# Reading a nanobody interface on a Streptomyces zinc finger protein

The target is a Streptomyces DksA/TraR C4-type zinc finger domain-containing protein: MAGLAPNELDALRENLEEQRRFRIEQLREFGEPSPARAVRLREQRSAGQQEVHLRLAATARMVLADVEAALERMDRGRYGNCHRCARPIPLDRLEIVPQARYCVRCHQAREAER

The starting binder is a nanobody (VHH): EVQVVESGGGLVQPGGSLRLSCAASGFTSNIPDYIIAWYRQAPGNQHERVAIILFRSITYYRDSVKGRFTISRDNAKNTGYLQMNSLKSEDTAVYYCATTNLKGFSGSGEFDYWGQGTQVTVSS

This is the structural model for those sequences.
């Protein structure tokens, strides 16, 4: 577990669980509604508002998937190491992006490959 | 464009208090998950994170300020605050407010927007 103290892991789990709750709320507000609700929302929103909401929903789905995967890693004792270089991810990065799979260096390398 | 301005610094005696403000402008009204961090830098030293407040008010503090400093925010005013109590000479530094948008939550964790800094001096 990447040298994280038990109290540090507990705080990161609470952070992940809060982010999960927040992203579920975003998806309820901005995600794929029922057909009846979708008609009502299109009647209430401008085209620009709808574009922003779709982007927020897409981001929320992506982050939620990563958060749930991070909680699974934590449950299995595999949380906190970079998936590319295997080194521990610094605590101050995990505090901001607890769902991170990569350290900053490896994250940037992956972005640069495209 | 997002802009960030700090205020509230000054000279104070040891044991005193200051409240720093971080006024942010230019956020889109529909991005509810911005974060606010306070960093400080004393002459000759590297920047260090003092406190951070995340979405839904999750907070982290540097060990040396725990129990003395409190970070908060008022989303209606797009303003963050750092209440600094029981100030010590070692708290003397320029304090910077930093913030980021959704990119910080989904990617690098780096702050995109920084203020100019406000000086805090603790001296008898």
């Amino acid at each position: 577990m990447a040298g994280l103290a038990p109290n540090e892991l507990d705080a990161l789990r609470e952070n992940l669980e809060e982010q999960r709750r927040f992203r579920i709320e975003q998806l309820r507000e901005f995600g794929e509604p029922s057909p009846a609700r979708a008609v009502r929302l299109r009647e209430q929103r401008s085209a620009g508002q709808q574009e922003v909401h779709l982007r927020l929903a897409a981001t929320a789905r992506m982050v939620l998937a990563d958060v749930e995967a991070a909680l699974e890693r934590m449950d299995r004792g595999r949380y906190g190491n970079c998936h590319r270089c295997a080194r521990p991810i610094p605590l101050d990065r995990l505090e901001i992006v607890p769902q991170a799979r990569y350290c900053v260096r490896c994250h940037q390398a992956r972005e640069a490959e495209r | 464009e997002v802009q960030v301005v700090e205020s509230g610094g000054g000279l104070v005696q040891p044991g005193g208090s200051l409240r720093l403000s971080c006024a942010a402008s230019g956020f889109t009204s529909n991005i509810p998950d911005y974060i606010i961090a306070w960093y400080r830098q004393a002459p000759g030293n590297q920047h260090e994170r003092v406190a951070i407040i995340l979405f839904r008010s999750i907070t982290y503090y540097r060990d040396s300020v725990k129990g003395r400093f409190t970070i908060s925010r008022d989303n209606a005013k797009n303003t963050g605050y750092l209440q600094m109590n029981s100030l010590k000479s070692e708290d003397t530094a320029v304090y910077y407010c930093a913030t980021t948008n959704l990119k910080g939550f989904s990617g690098s964790g780096e702050f995109d927007y920084w203020g100019q800094g406000t000086q805090v001096t603790v001296s008898s």

The site combines a target helix carrying Asn15, Glu18 and Phe22 with a patch around Arg93, Glu95 and Ile96. The nanobody's CDR2 loop reaches both areas, while CDR3 lies mainly over the second. Numbering is sequential along each chain, with no antibody scheme applied.

All structures and binding effects here are computed, and none has been measured at the bench. Each mutant is built from, and compared with, the best design so far, which I call the incumbent.

## CDR2 and its neighboring loops

The first mutant is Y60E+F105H. In CDR2, Tyr60 hydrogen-bonds to target Asn15 and rests against Glu95, while Phe105 in CDR3 has a backbone hydrogen bond with target Gln99. The calculation strongly disfavors the pair and finds no reliable pose. Putting a carboxylate beside target Glu95 could be costly, but either swap may be responsible.

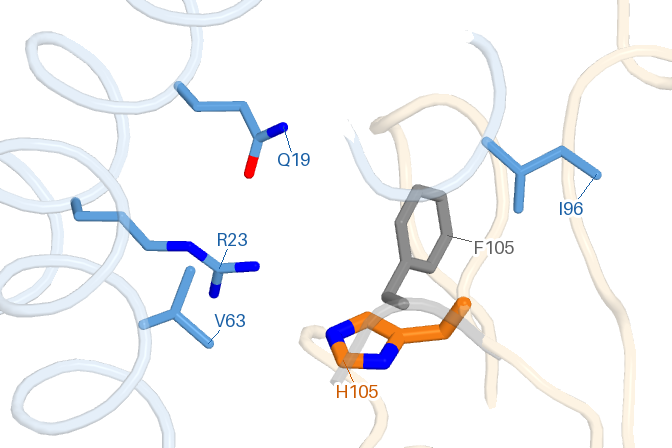
F105H is shown near target Gln19, Arg23, Val63 and Ile96, with the old side chain gray, the new one orange and target residues blue. These views use one predicted model apiece and draw its polar contacts as dashes; only those that persist from model to model count as bonds in the text.

R56Y replaces a CDR2 arginine that forms salt bridges with target Glu18 and Glu25. The modelled interaction gets stronger, and this mutant becomes the incumbent. Tyr56 lies against target Glu18, Arg21 and Phe22 and hydrogen-bonds to Glu25. In CDR1, Ser29 now meets target Phe30, and Ile31 meets target Phe22 and Glu25, although binder Phe55 loses its packing against Glu18 and Gln19. A ring that covers the helix surface while keeping a polar link is probably worth more than salt bridges, for which water competes.

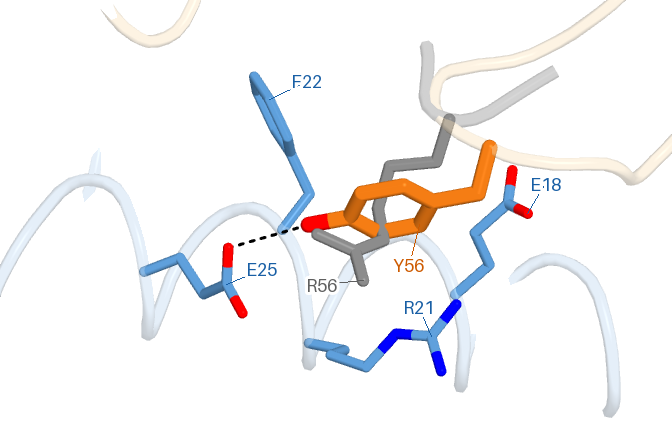
R56Y is shown with target Glu18, Arg21, Phe22 and Glu25.

Next comes P32V+F55N+Y60K. Pro32 in CDR1 grazes target Phe22, binder Phe55 leans on that same ring and has a backbone hydrogen bond with target Glu18, and Tyr60 still meets Asn15 and Glu95. By the model, this mutant is far less likely to bind, and its placement is uncertain. Losing two aromatic rings from CDR2 is a plausible cause, though the swaps cannot be separated.

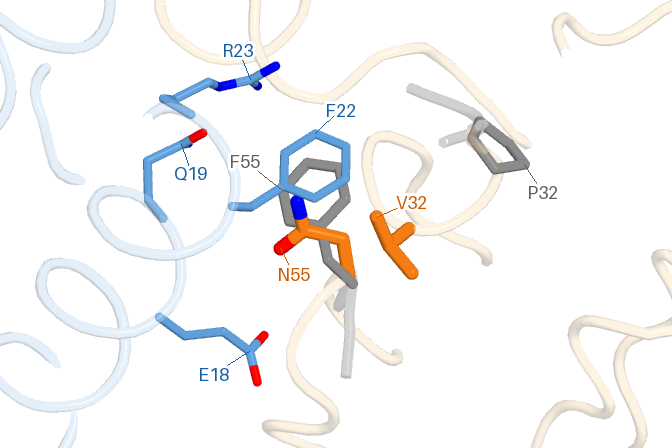
F55N and P32V are laid onto the incumbent's pose beside target Glu18, Gln19, Phe22 and Arg23.

Y56R+Y60F+F105L returns arginine to the spot Tyr56 occupies on the helix and removes the hydroxyl from Tyr60, next to target Asn15. It also shrinks Phe105, which in this incumbent touches target Gln19, Arg23 and Ile96 besides bonding to Gln99. The result is a much poorer predicted binder with no dependable pose. The starting design docks with Arg56, so the other swaps probably contribute, but the missing hydroxyl cannot be singled out.

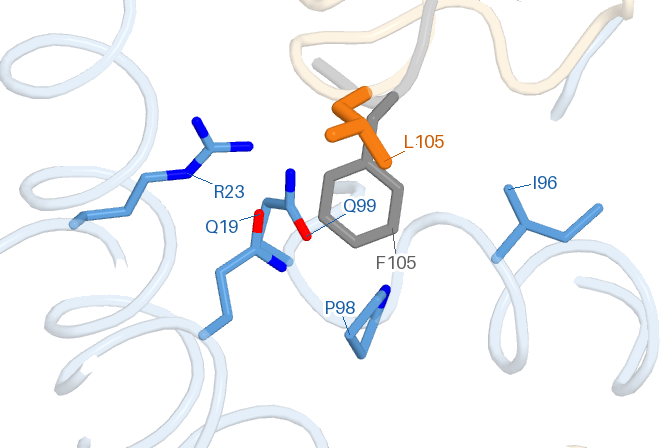
F105L is shown among target Gln19, Arg23, Ile96, Pro98 and Gln99.

I31N+F55Y+F105I alters all three loops. Binder Ile31 contacts target Phe22, Glu25 and Glu29, while Phe55 and Phe105 have the partners just described. The calculation rates the mutant about level with the incumbent, which stays. In a shifted pose, Asn31 has no lasting contact, Tyr55 keeps target Phe22, and Ile105 only brushes target Arg93, Ile96 and Val97. Binder Tyr56 leaves target Arg21 and gains hydrogen bonds to Asn15 and Gln19, which may offset the lost packing.

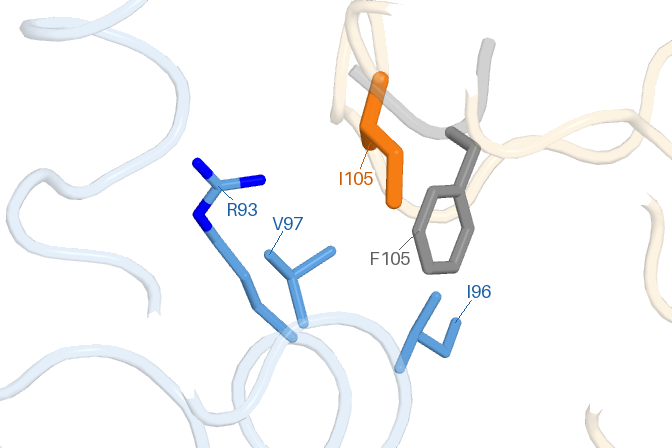
F105I is shown near target Arg93, Ile96 and Val97, with the old binder laid onto the new pose.

## Around target Asn15, Glu95 and Ile96

Y60H+G109M puts a smaller ring between target Asn15 and Glu95, and adds a side chain to a CDR3 glycine that skims target Arg93, Ile96 and Val97. The modelled interaction gets much weaker, with no clear docking arrangement. Histidine may not span the gap as tyrosine does, and methionine may crowd the loop.

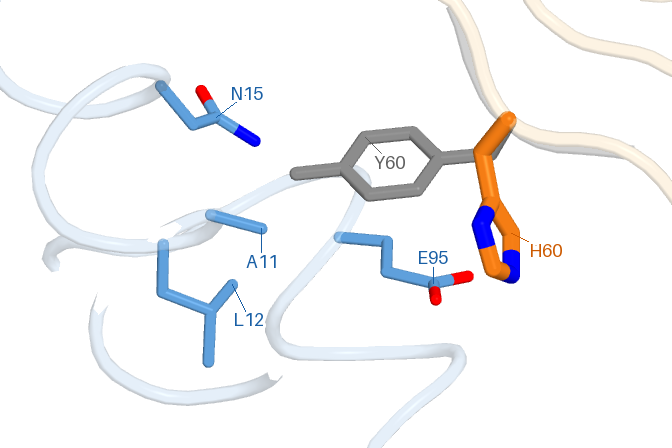
Y60H is laid onto the incumbent's pose near target Ala11, Leu12, Asn15 and Glu95.

S57N+Y60H pairs the same histidine with a swap at CDR2 Ser57, which has a backbone hydrogen bond with target Glu18. This too is heavily disfavored by the calculation and cannot be placed reliably. Suspicion falls on the shared His60, although neither mutant tests it alone.

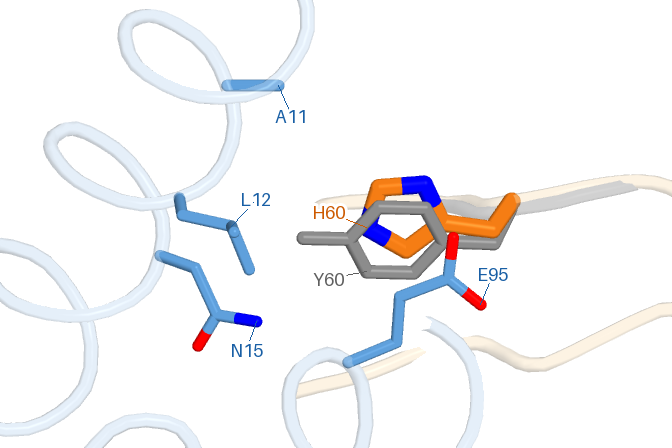
Y60H from this pair is overlaid on the incumbent's pose with target Ala11, Leu12, Asn15 and Glu95.

Y60E on its own exchanges the tyrosine linking target Asn15 and Glu95 for an acid. It makes a far poorer predicted binder, again without a settled pose, so this swap could account for the first mutant's result. Repulsion from target Glu95 and loss of the ring are both reasonable explanations.

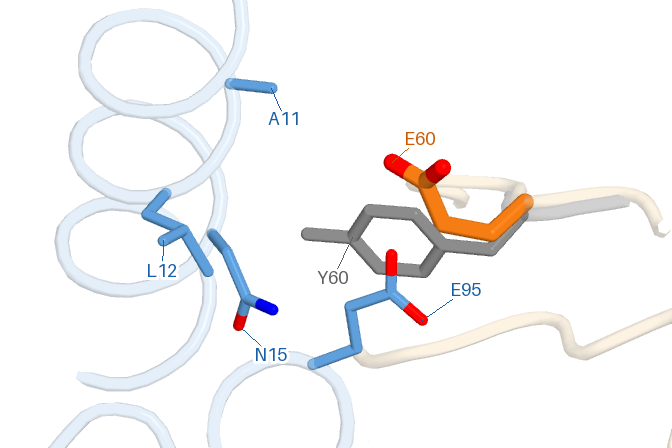
Y60E is laid onto the incumbent's pose beside target Ala11, Leu12, Asn15 and Glu95.

P32L+G109R+E110S changes three lightly engaged binder residues: Pro32 near target Phe22, Gly109 near target Arg93, Ile96 and Val97, and Glu110 near target Gln108. The model finds binding much less likely and offers no trustworthy pose. Such faint contacts do not explain the drop. Proline and glycine may be shaping their loops, or the new arginine may sit badly beside target Arg93.

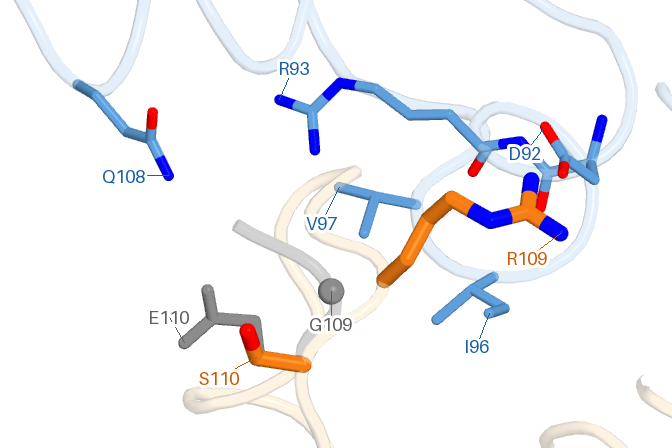
G109R and E110S are laid onto the incumbent's pose near target Asp92, Arg93, Ile96, Val97 and Gln108.

In L54V+F55E+F111W, the outgoing residues are CDR2 Leu54, against target Asn15, CDR2 Phe55, against target Phe22, and CDR3 Phe111, against target Ile96. The modelled interaction weakens sharply, leaving the geometry unresolved. Glu55 would bring negative charge near target Glu18 while removing aromatic packing, but a shorter residue at 54 or a bulkier one at 111 could also spoil the fit.

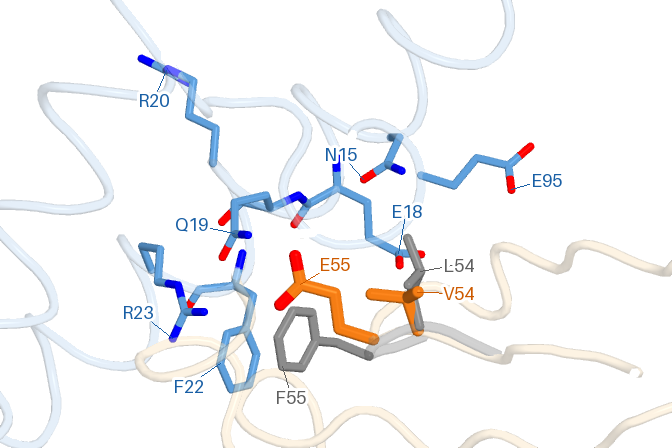
F55E and L54V are laid onto the incumbent's pose, with target residues including Asn15, Glu18, Phe22 and Glu95.

Y60L sets a neutral, hydrophobic side chain where tyrosine meets target Asn15 and Glu95. The calculation disfavors it by a wide margin, and no convincing pose emerges. Since leucine has no charge, repulsion cannot be the whole story at this position, and hydrophobicity alone seems insufficient.

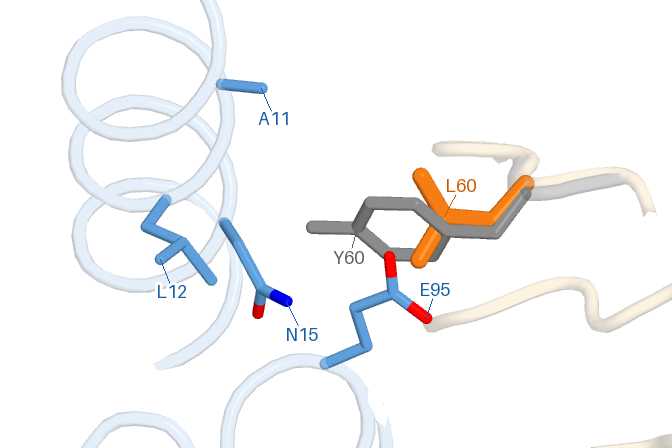
Y60L is overlaid on the incumbent's pose with target Ala11, Leu12, Asn15 and Glu95.

Y60R offers the same two target residues a long, positively charged hydrogen-bond donor. This mutant is also far less likely to bind, by the model. With no reliable pose, there is no evidence of a salt bridge to target Glu95. Acidic, aliphatic and basic replacements all fare badly alone, suggesting that the site needs tyrosine's combination of a flat ring and a polar tip.

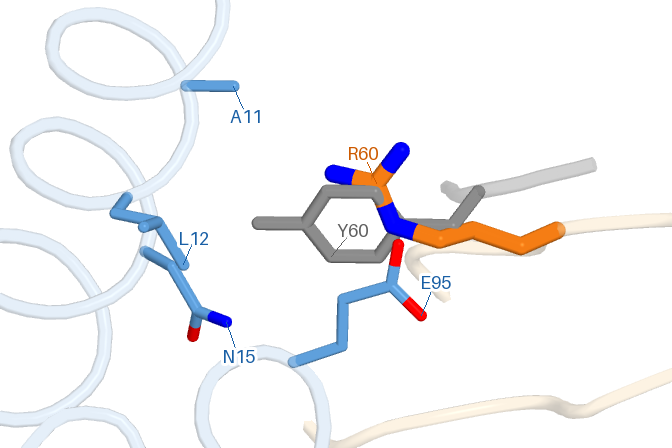
Y60R is shown with target Ala11, Leu12, Asn15 and Glu95.

## Along CDR3

The incumbent still carries only R56Y. G107Y+S108D changes two CDR3 residues that each have a backbone hydrogen bond with target Arg93. The calculation favors this mutant, and both swaps carry forward. Tyr107 keeps the Arg93 bond and adds packing against target Ile96 and Val97, while binder Asp108 makes a backbone hydrogen bond with target Gln108. The pose shifts, bringing binder Ile35 onto target Ile96 and costing Ser29 and Ile31 contacts with the helix. Covering a hydrophobic patch with a ring is a likely benefit, though neither swap is tested alone.

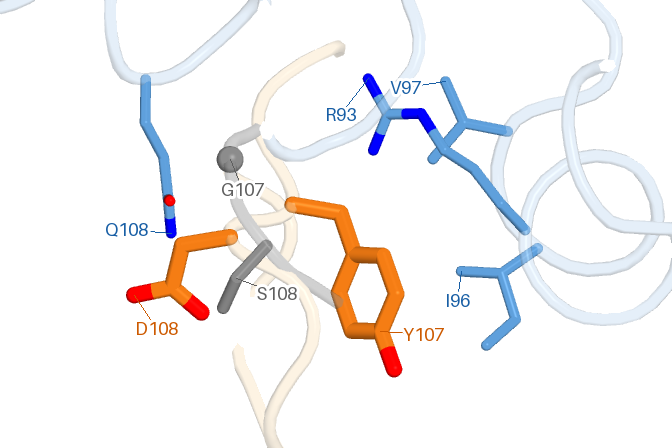
G107Y and S108D are shown with target Arg93, Ile96, Val97 and Gln108, with the old binder laid onto the new pose.

S57T+K103L+D108S replaces Ser57 in CDR2 and Lys103 in CDR3, neither of which has a steady partner in this pose, and returns Asp108, bonded to target Gln108, to serine. It is a better predicted binder and takes over as incumbent. The pose moves again, and Leu103 nestles among target Phe22, Gln26, Phe30 and Leu56, with a backbone hydrogen bond to Gln26. Thr57 forms backbone and side-chain hydrogen bonds with target Glu18, while Ser108 makes only glancing contact. Burying leucine in a largely nonpolar patch plausibly helps, as may the threonine bonds.

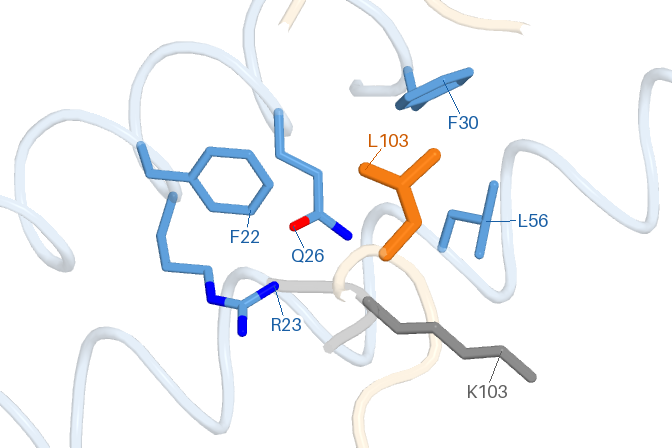
K103L is shown with target Phe22, Arg23, Gln26, Phe30 and Leu56, with the old binder laid onto the new pose.

L103E turns that leucine, seated against target Phe22, Gln26, Phe30 and Leu56, into an acid. The modelled interaction gets weaker, so Leu103 stays. Glu103 gives up the patch for a salt bridge with target Arg55, and neighboring binder Leu102 loses its backbone hydrogen bond with target Arg23. This single swap suggests that nonpolar packing is worth more here than a charge pair.

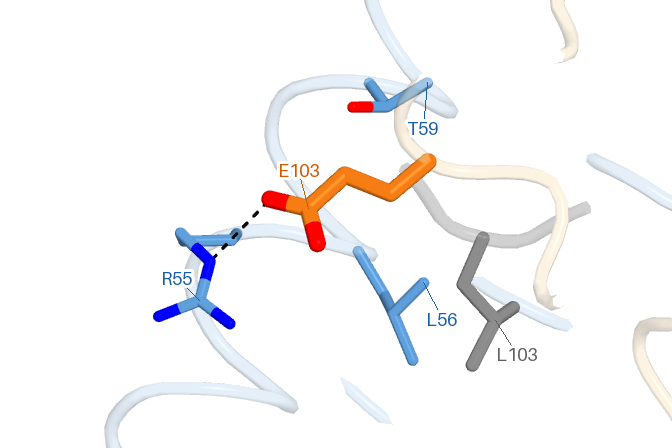
L103E is shown near target Arg55, Leu56 and Thr59, with the old binder laid onto the new pose.

F105N replaces a CDR3 ring that now rests on target Val97 with a small amide. By the model, the mutant is less likely to bind, and the incumbent holds. Asn105 hydrogen-bonds to target Asp66 and has a backbone bond with target His107, and binder Asp33 gains a salt bridge to target Arg23. However, binder Ile52, Tyr56 and Leu102 lose their packing against target Ile96, Arg21 and Phe22, respectively. The new contacts apparently do not repay those scattered losses.

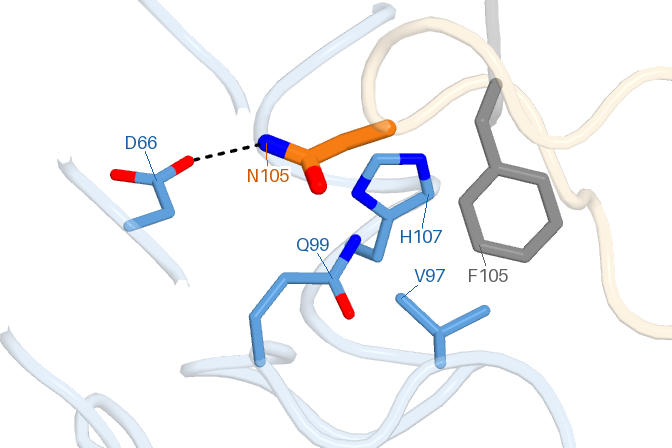
F105N is shown with target Asp66, Val97, Gln99 and His107, with the old binder laid onto the new pose.

## The whole interface

The best design overall is R56Y+S57T+K103L+G107Y, a far better predicted binder than the start, with a confidently modelled interface: EVQVVESGGGLVQPGGSLRLSCAASGFTSNIPDYIIAWYRQAPGNQHERVAIILFYTITYYRDSVKGRFTISRDNAKNTGYLQMNSLKSEDTAVYYCATTNLLGFSYSGEFDYWGQGTQVTVSS

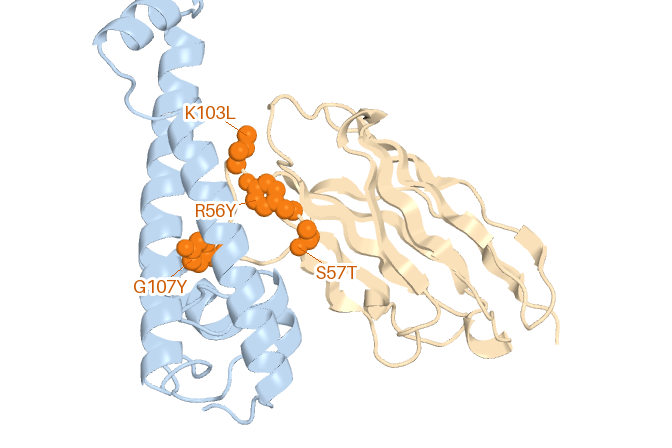
The final complex is shown with the target pale blue, the binder pale orange and side chains that differ from the start as orange spheres.

In CDR2, the predictions favor aromatic side chains supported by hydrogen bonds. The clearest requirement is Tyr60, between target Asn15 and Glu95, since every mutant that replaces it is a far poorer predicted binder. Tyrosine is preferred to arginine at 56, where it joins binder Phe55 around target Glu18 and Phe22. Thr57 also bonds to Glu18, though its own contribution is not isolated.

In CDR3, they favor hydrophobic coverage: Leu103 against target Phe22, Phe30 and Leu56, and Phe105 on target Val97. Tyr107, introduced as part of a pair, ends up against target Met62, Val63, Val97 and Gln99, with a hydrogen bond to Asp66. Binder Ile52 and Phe111 cover target Ile96, and framework Arg49 pairs with target Glu95, but none of those three is varied alone.

The predictions argue against replacing Tyr60, putting an acid at 103 or a small amide at 105, and, more tentatively, against removing the ring at 55 or disturbing Pro32 and Gly109. On this target, they generally prefer well-fitted packing to a salt bridge or hydrogen bond gained at its expense.